The target is chloramphenicol acetyltransferase.

Target sequence: MNPFYSDAELRNLGFHTVGRNTRVSRKASFYGVSGSIGDGSRIDDFCIVKGRVEIGRNVHVAAFANVGGSASHRVVFEDCATLSTHISIFTCSADYRADALASPLVALELQHNIYGDVVLGRGIVIGAHTCLLPGASIGDGASVGANLVVHGKIEQGQVVASRNGVATVVGTRDAQAICALVERACAS

Starting minibinder sequence: MSLEELIKRKEEVEKEIEEELKKNPGIDPNLVNVIENFYEQFLALAEEAKKAPPEEREMYKQGLAGTIQLLRNLLQYVRAINAASH

Every structure and outcome described here is a computational prediction, and none was measured in an experiment.

## Variant 1: G66S

G66S, in the binder's third helix, came out behind the starting design in the prediction. Serine adds a small polar side chain where glycine has none, and it generally suits a helix somewhat better. However, neither sequence could be placed reliably on the target, so there were no contacts to explain the difference. The starting design remained the incumbent, the best design so far and the basis for the next variant.

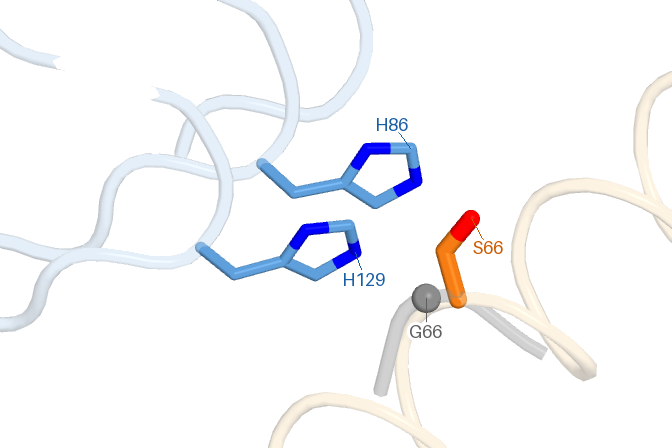
G66S near target H86 and H129, with the old side chain in gray, the new one in orange and the target's residues in blue. The close-ups each come from a single predicted structure, whose polar contacts are dashed; some don't hold up in repeat predictions, and the text doesn't count them.

## Variant 2: N30D+V34K+Q62N+A80M

The calculation disfavored N30D+V34K+Q62N+A80M. The first two substitutions put charges on the binder's second helix, while the others shortened an amide and enlarged a small nonpolar residue on the third. Like the incumbent, this variant had no dependable binding geometry. The loss could not be traced to any one substitution, and none was kept.

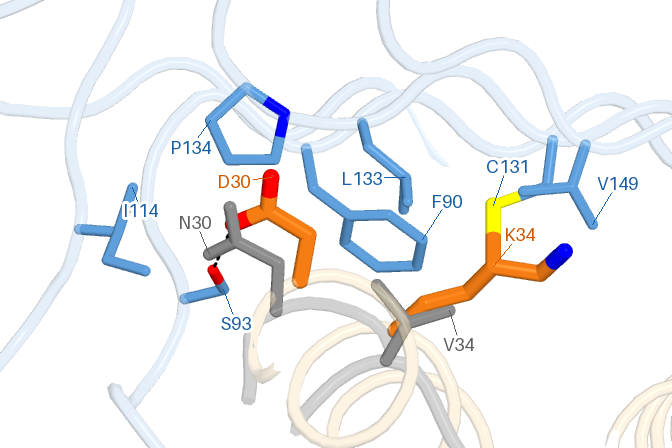
V34K and N30D, shown with target F90, S93, I114, C131, L133, P134 and V149.

## Variant 3: L70H

With L70H, in the third helix, the modelled interaction became much stronger. A well-defined complex appeared where the leucine version had given none. Binder H70 formed hydrogen bonds to the backbone of target H86 and H129 and to target S88, and it rested against target H129 and C131.

Leucine can fill space, but its side chain cannot form hydrogen bonds. Histidine offers a compact, flat ring with nitrogens that can donate or accept them. Because such bonds depend on direction, satisfying the polar groups in this part of the target probably helped fix the binder in one orientation. The L70H variant became the incumbent.

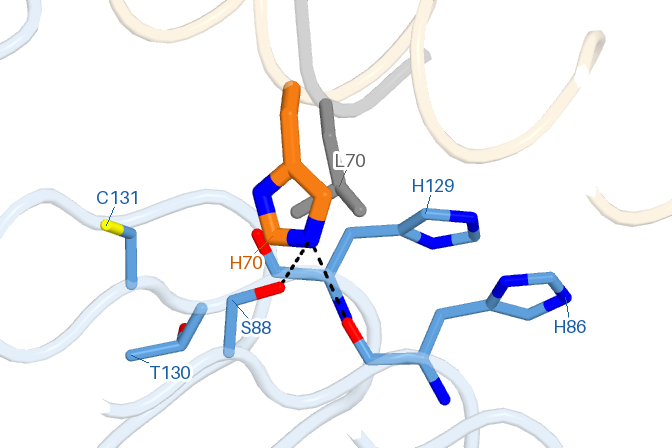
L70H among target H86, S88, H129, T130 and C131.

## Variant 4: F38L

F38L, in the second helix, ranked far lower than the incumbent. Binder F38 had lain against target S88, F90 and C131, sharing S88 and C131 with binder H70. With leucine there, the model no longer settled on a reliable arrangement. Leucine is also hydrophobic, but it is smaller and lacks a flat aromatic face, which suggests that this patch needed the size and shape of the ring. F38 was retained.

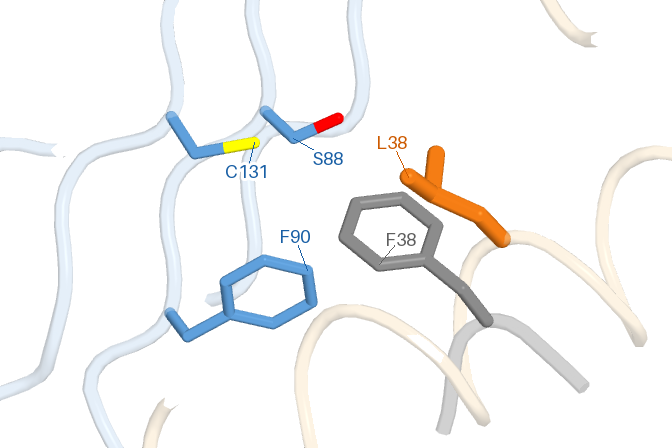
F38L beside target S88, F90 and C131.

## Variant 5: F38I

The F38I variant was expected to be a much weaker binder. Isoleucine only grazed target S88 and C131 and lost the contact that phenylalanine had made with target F90.

The binder also shifted on the target. Its V34 now met target C131, its L45 met target F46, and its Q41 formed a hydrogen bond to the backbone of target F64. In exchange, binder Q62, Q69 and H70 lost their packing with target F64, H129 and C131, respectively. The new contacts evidently did not compensate. Together with F38L, this suggested that a smaller aliphatic side chain could not stand in for the ring, and the incumbent stayed.

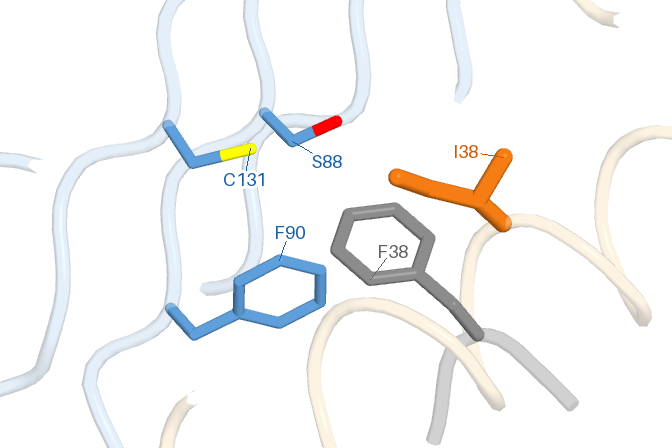
F38I with target S88, F90 and C131.

## Variant 6: H70Y

H70Y fell far behind in the prediction. The hydrogen bonds from binder H70 to target H86, S88 and H129 gave way to a complex with no trustworthy geometry. Tyrosine is aromatic and can form hydrogen bonds, but it is longer than histidine and carries its polar group at the far tip. It probably could not fit the same space while reaching the same partners. Histidine remained in place.

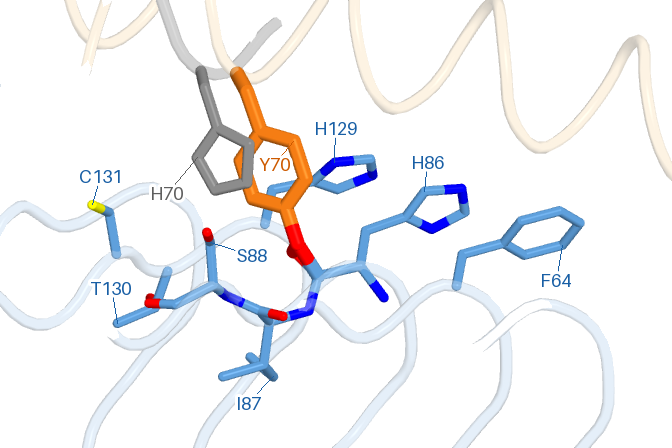
H70Y surrounded by target F64, H86, I87, S88, H129, T130 and C131.

## Variant 7: Q62W

The modelled interaction grew weaker with Q62W, in the third helix. Binder Q62 had touched target F64. Tryptophan spread across target A63, F64, T85 and H86, and its own backbone formed a hydrogen bond to H86.

The contacts alone did not explain the loss, since the interface had become more extensive here. One possibility is that the bulky ring covered polar groups without adequately replacing the water around them. The substitution was dropped.

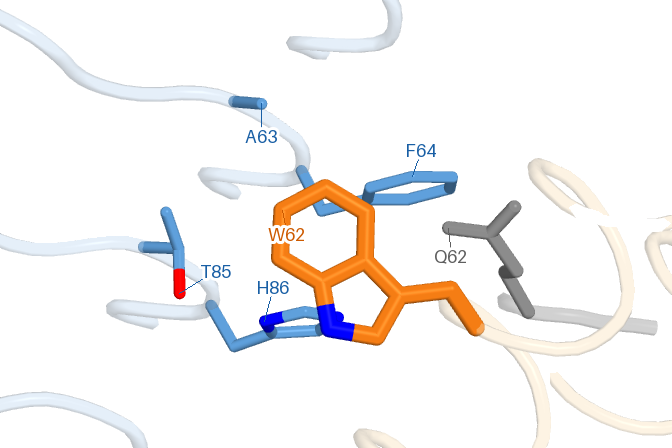
Q62W alongside target A63, F64, T85 and H86.

## Variant 8: V32M+F38Y+Q69R+H70Y

V32M+F38Y+Q69R+H70Y was strongly disfavored by the calculation. In the incumbent, binder V32 had no consistent target contact, F38 lay on target S88, F90 and C131, Q69 leaned on target H129, and H70 supplied its hydrogen bonds. The variant could not be positioned with confidence.

H70Y had already caused a similar collapse alone and could have been enough to account for this one. The result therefore said little about the other substitutions, including whether position 38 could accept a tyrosine. None was carried forward.

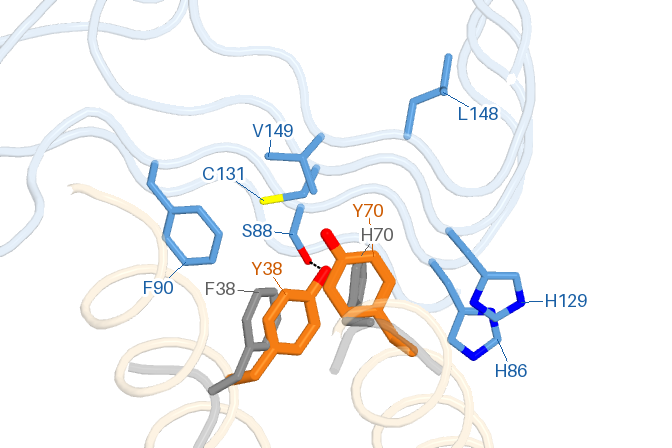
H70Y and F38Y, shown with target H86, S88, F90, H129, C131, L148 and V149.

## Variant 9: A80L

A80L, near the end of the third helix, ranked lower than the incumbent. Binder A80 had just brushed target N164 and V166, whereas leucine made fuller contact with target G165 and V166. A larger nonpolar side chain next to a valine looks chemically reasonable, and the contacts offered no clear reason for the decline. As with Q62W, covering more of the target did not improve the prediction, and alanine stayed.

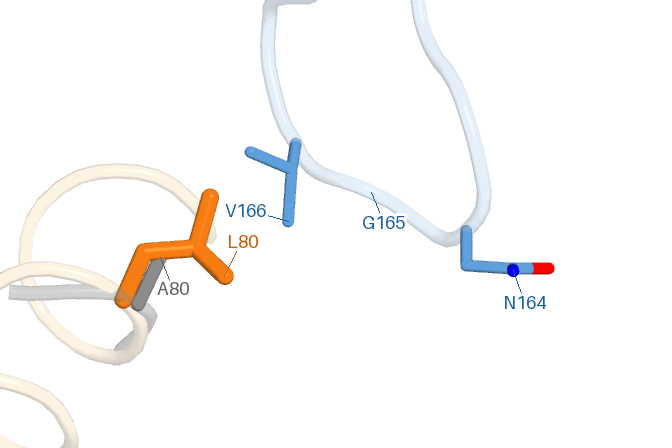
A80L next to target N164, G165 and V166.

## Variant 10: V34K

V34K, this time alone, was expected to make a far weaker binder. In the second helix, binder V34 had nestled against target F90 and L133, both hydrophobic. With lysine, no reliable complex emerged. A charged amino group is costly to take out of water, and these two target side chains offer it neither an opposite charge nor a conventional hydrogen bond. That mismatch, perhaps along with lysine's length, was the likely cause. Valine was kept.

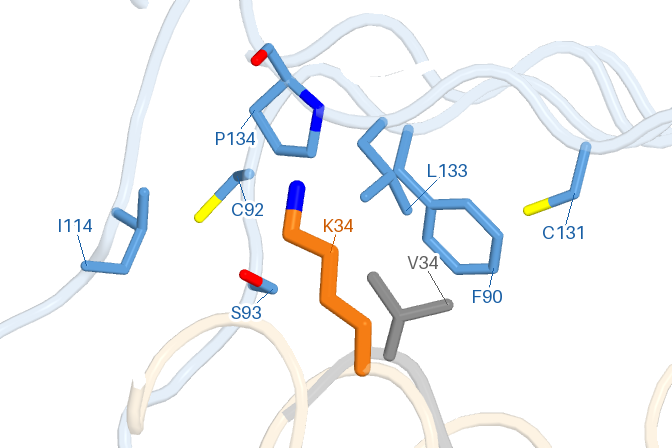
V34K, with the variant laid onto the earlier design's pose, among target F90, C92, S93, I114, C131, L133 and P134.

## Variant 11: E18L+L21F+N33E+Q62R

The combination E18L+L21F+N33E+Q62R came out behind in the prediction. In the binder's first helix, E18 and L21 had made no lasting target contact. The new L18 skimmed target L105, and F21 settled against it. Binder R62 kept the contact with target F64 and added a hydrogen bond from its own backbone to target H86.

In the second helix, binder N33 had touched target S93 and A94 and formed a hydrogen bond to the A94 backbone. Glutamate kept only the S93 contact. That loss may have contributed, but the effects of the substitutions could not be separated. The incumbent was unchanged.

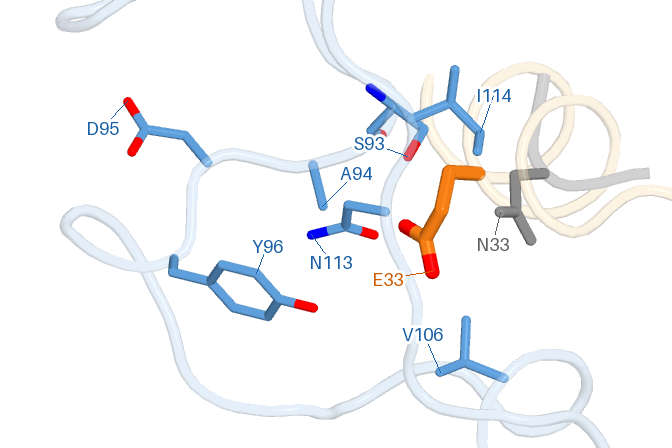
N33E near target S93, A94, D95, Y96, V106, N113 and I114.

## Variant 12: N73Q

N73Q, in the third helix, made the modelled interaction much weaker. Binder N73 had formed hydrogen bonds to the backbone of target H129 and to target N147, while also lying against N147. The glutamine variant had no well-defined position on the target.

Both side chains end in the same amide, but glutamine is longer by one methylene group and more flexible. The result suggested that reach mattered here: with binder H70 holding the same target loop one helical turn away, there may have been little room to adjust. N73 was preserved.

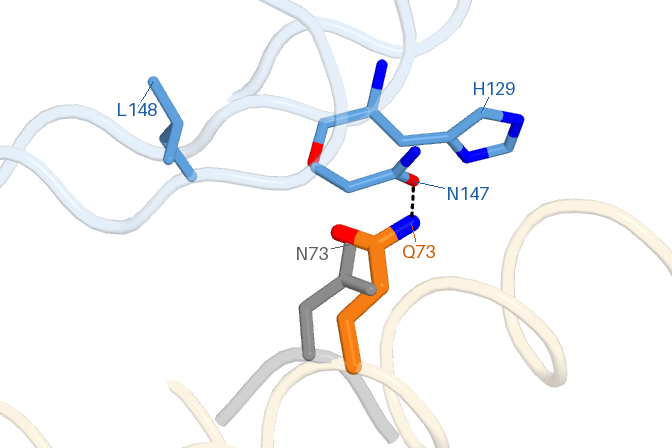
N73Q with target H129, N147 and L148.

## Variant 13: H70T

The calculation heavily disfavored H70T. Threonine formed a hydrogen bond to target H129, but it did not reproduce histidine's bonds to target H86 and S88 or its packing on target H129 and C131. Elsewhere, binder N73 lost its bond to the target H129 backbone, binder L74 left target V149, and binder M59 replaced Q62 against target F64.

Threonine was probably too short to span the site. With leucine lacking polar groups and tyrosine apparently too long, histidine seemed to combine the necessary size and chemistry, and it stayed.

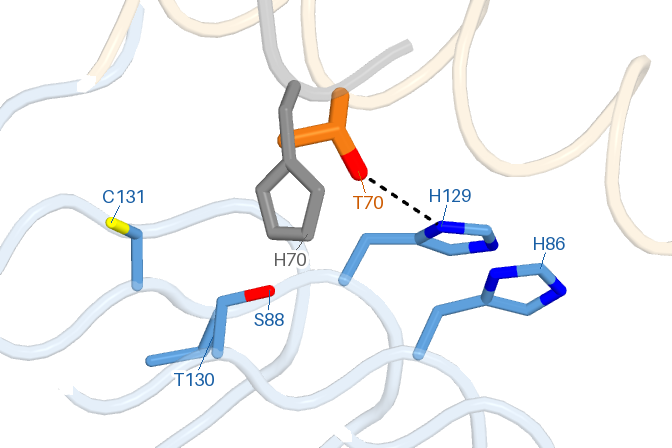
H70T beside target H86, S88, H129, T130 and C131.

## Variant 14: Q62E

The Q62E variant was expected to be a stronger binder than the incumbent. Glutamate kept glutamine's contact with target F64, and it also reached target H86, packing against it and forming a hydrogen bond. Binder M59 gained a contact with target F64 as well.

Glutamate is nearly the same shape as glutamine, but its carboxylate is a stronger hydrogen-bond acceptor and can attract a protonated histidine. Tryptophan and arginine at this position had bonded to H86 only through their backbone, so the likely advantage was a side chain suited to that partner. Q62E joined L70H in the new incumbent.

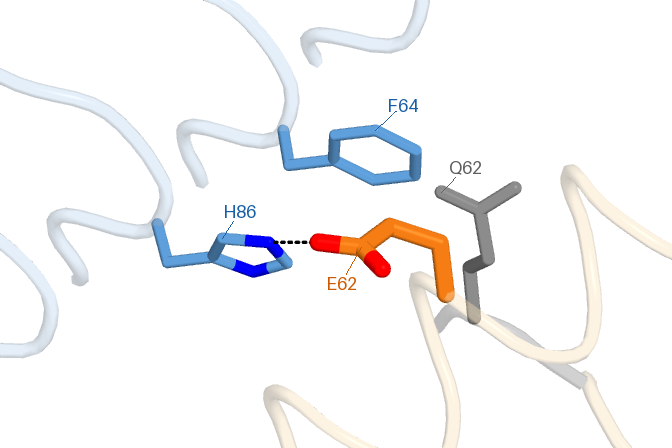
Q62E next to target F64 and H86.

## Variant 15: N30A+L31V+N33F+L74F

N30A+L31V+N33F+L74F came out ahead in the prediction. In the binder's second helix, A30 kept the contact with target I114 but gave up the one N30 had made with P134. V31, like the leucine before it, only brushed target L133, and it now brushed H151 too. Binder N33 had touched only target S93 in this incumbent, whereas F33 covered both S93 and A94.

In the third helix, binder L74 had rested on target V149, and F74 extended across C131, L133 and V149. Binder D28 also gained a contact with target H151, and binder Y77 a hydrogen bond to it. Better coverage of nonpolar surface was a plausible reason for the gain, although no single substitution could be credited. All four were carried forward.

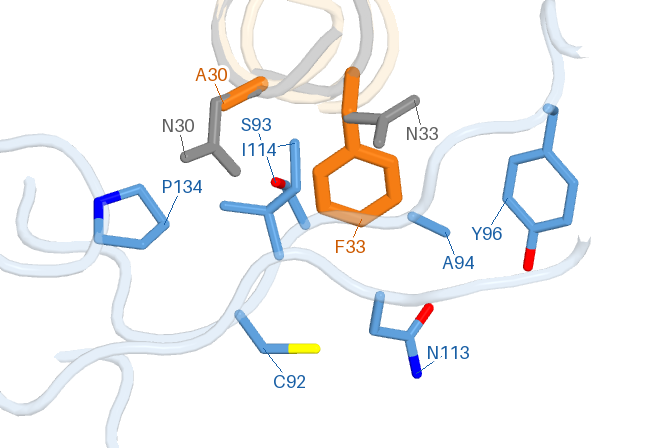
N33F and N30A, shown with target C92, S93, A94, Y96, N113, I114 and P134.

## The resulting design

The best design overall carried N30A+L31V+N33F+Q62E+L70H+L74F. It ranked far higher than the starting design and had a confidently predicted interface.

Final sequence: MSLEELIKRKEEVEKEIEEELKKNPGIDPAVVFVIENFYEQFLALAEEAKKAPPEEREMYKEGLAGTIQHLRNFLQYVRAINAASH

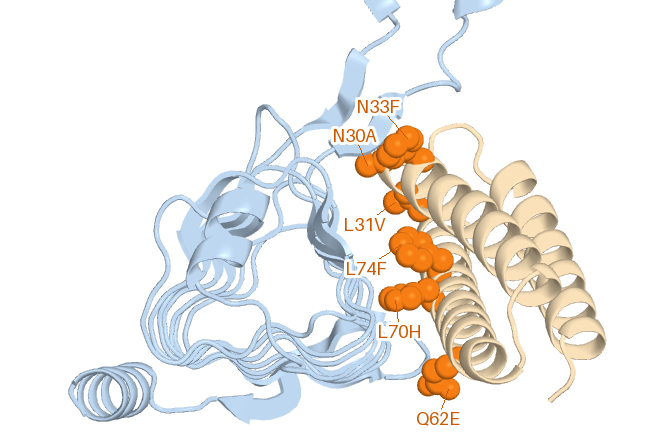
The whole final complex, with the target in pale blue, the binder in pale orange and the side chains that differ from the start as orange spheres.

## What the predictions favor against this target

The predictions favored a binder that used its second and third helices to place closely fitted polar groups beside a hydrophobic patch. The polar center called for histidine at binder position 70, bonding to target S88 and the backbone of H86 and H129, and for the short amide of asparagine at 73, bonding to target H129 and N147. Glutamate was preferred at binder position 62, facing target H86.

The hydrophobic part favored phenylalanine at binder position 38, against target S88, F90 and C131, and nonpolar valine over lysine at 34, against target F90 and L133. Phenylalanines at 33 and 74, alanine at 30 and valine at 31 were supported only as a group. Further contacts in the final model, never tested by substitution on their own, included binder M59 on target F46 and F64, and hydrogen bonds from binder Q41 to target N66, Q69 to target N147, and D28 and Y77 to target H151.

The calculations argued against replacing H70, lengthening N73, exchanging the F38 ring for a smaller aliphatic group, or putting lysine at 34. They also disfavored the added bulk of tryptophan at 62 and leucine at 80, even though both touched more of the target.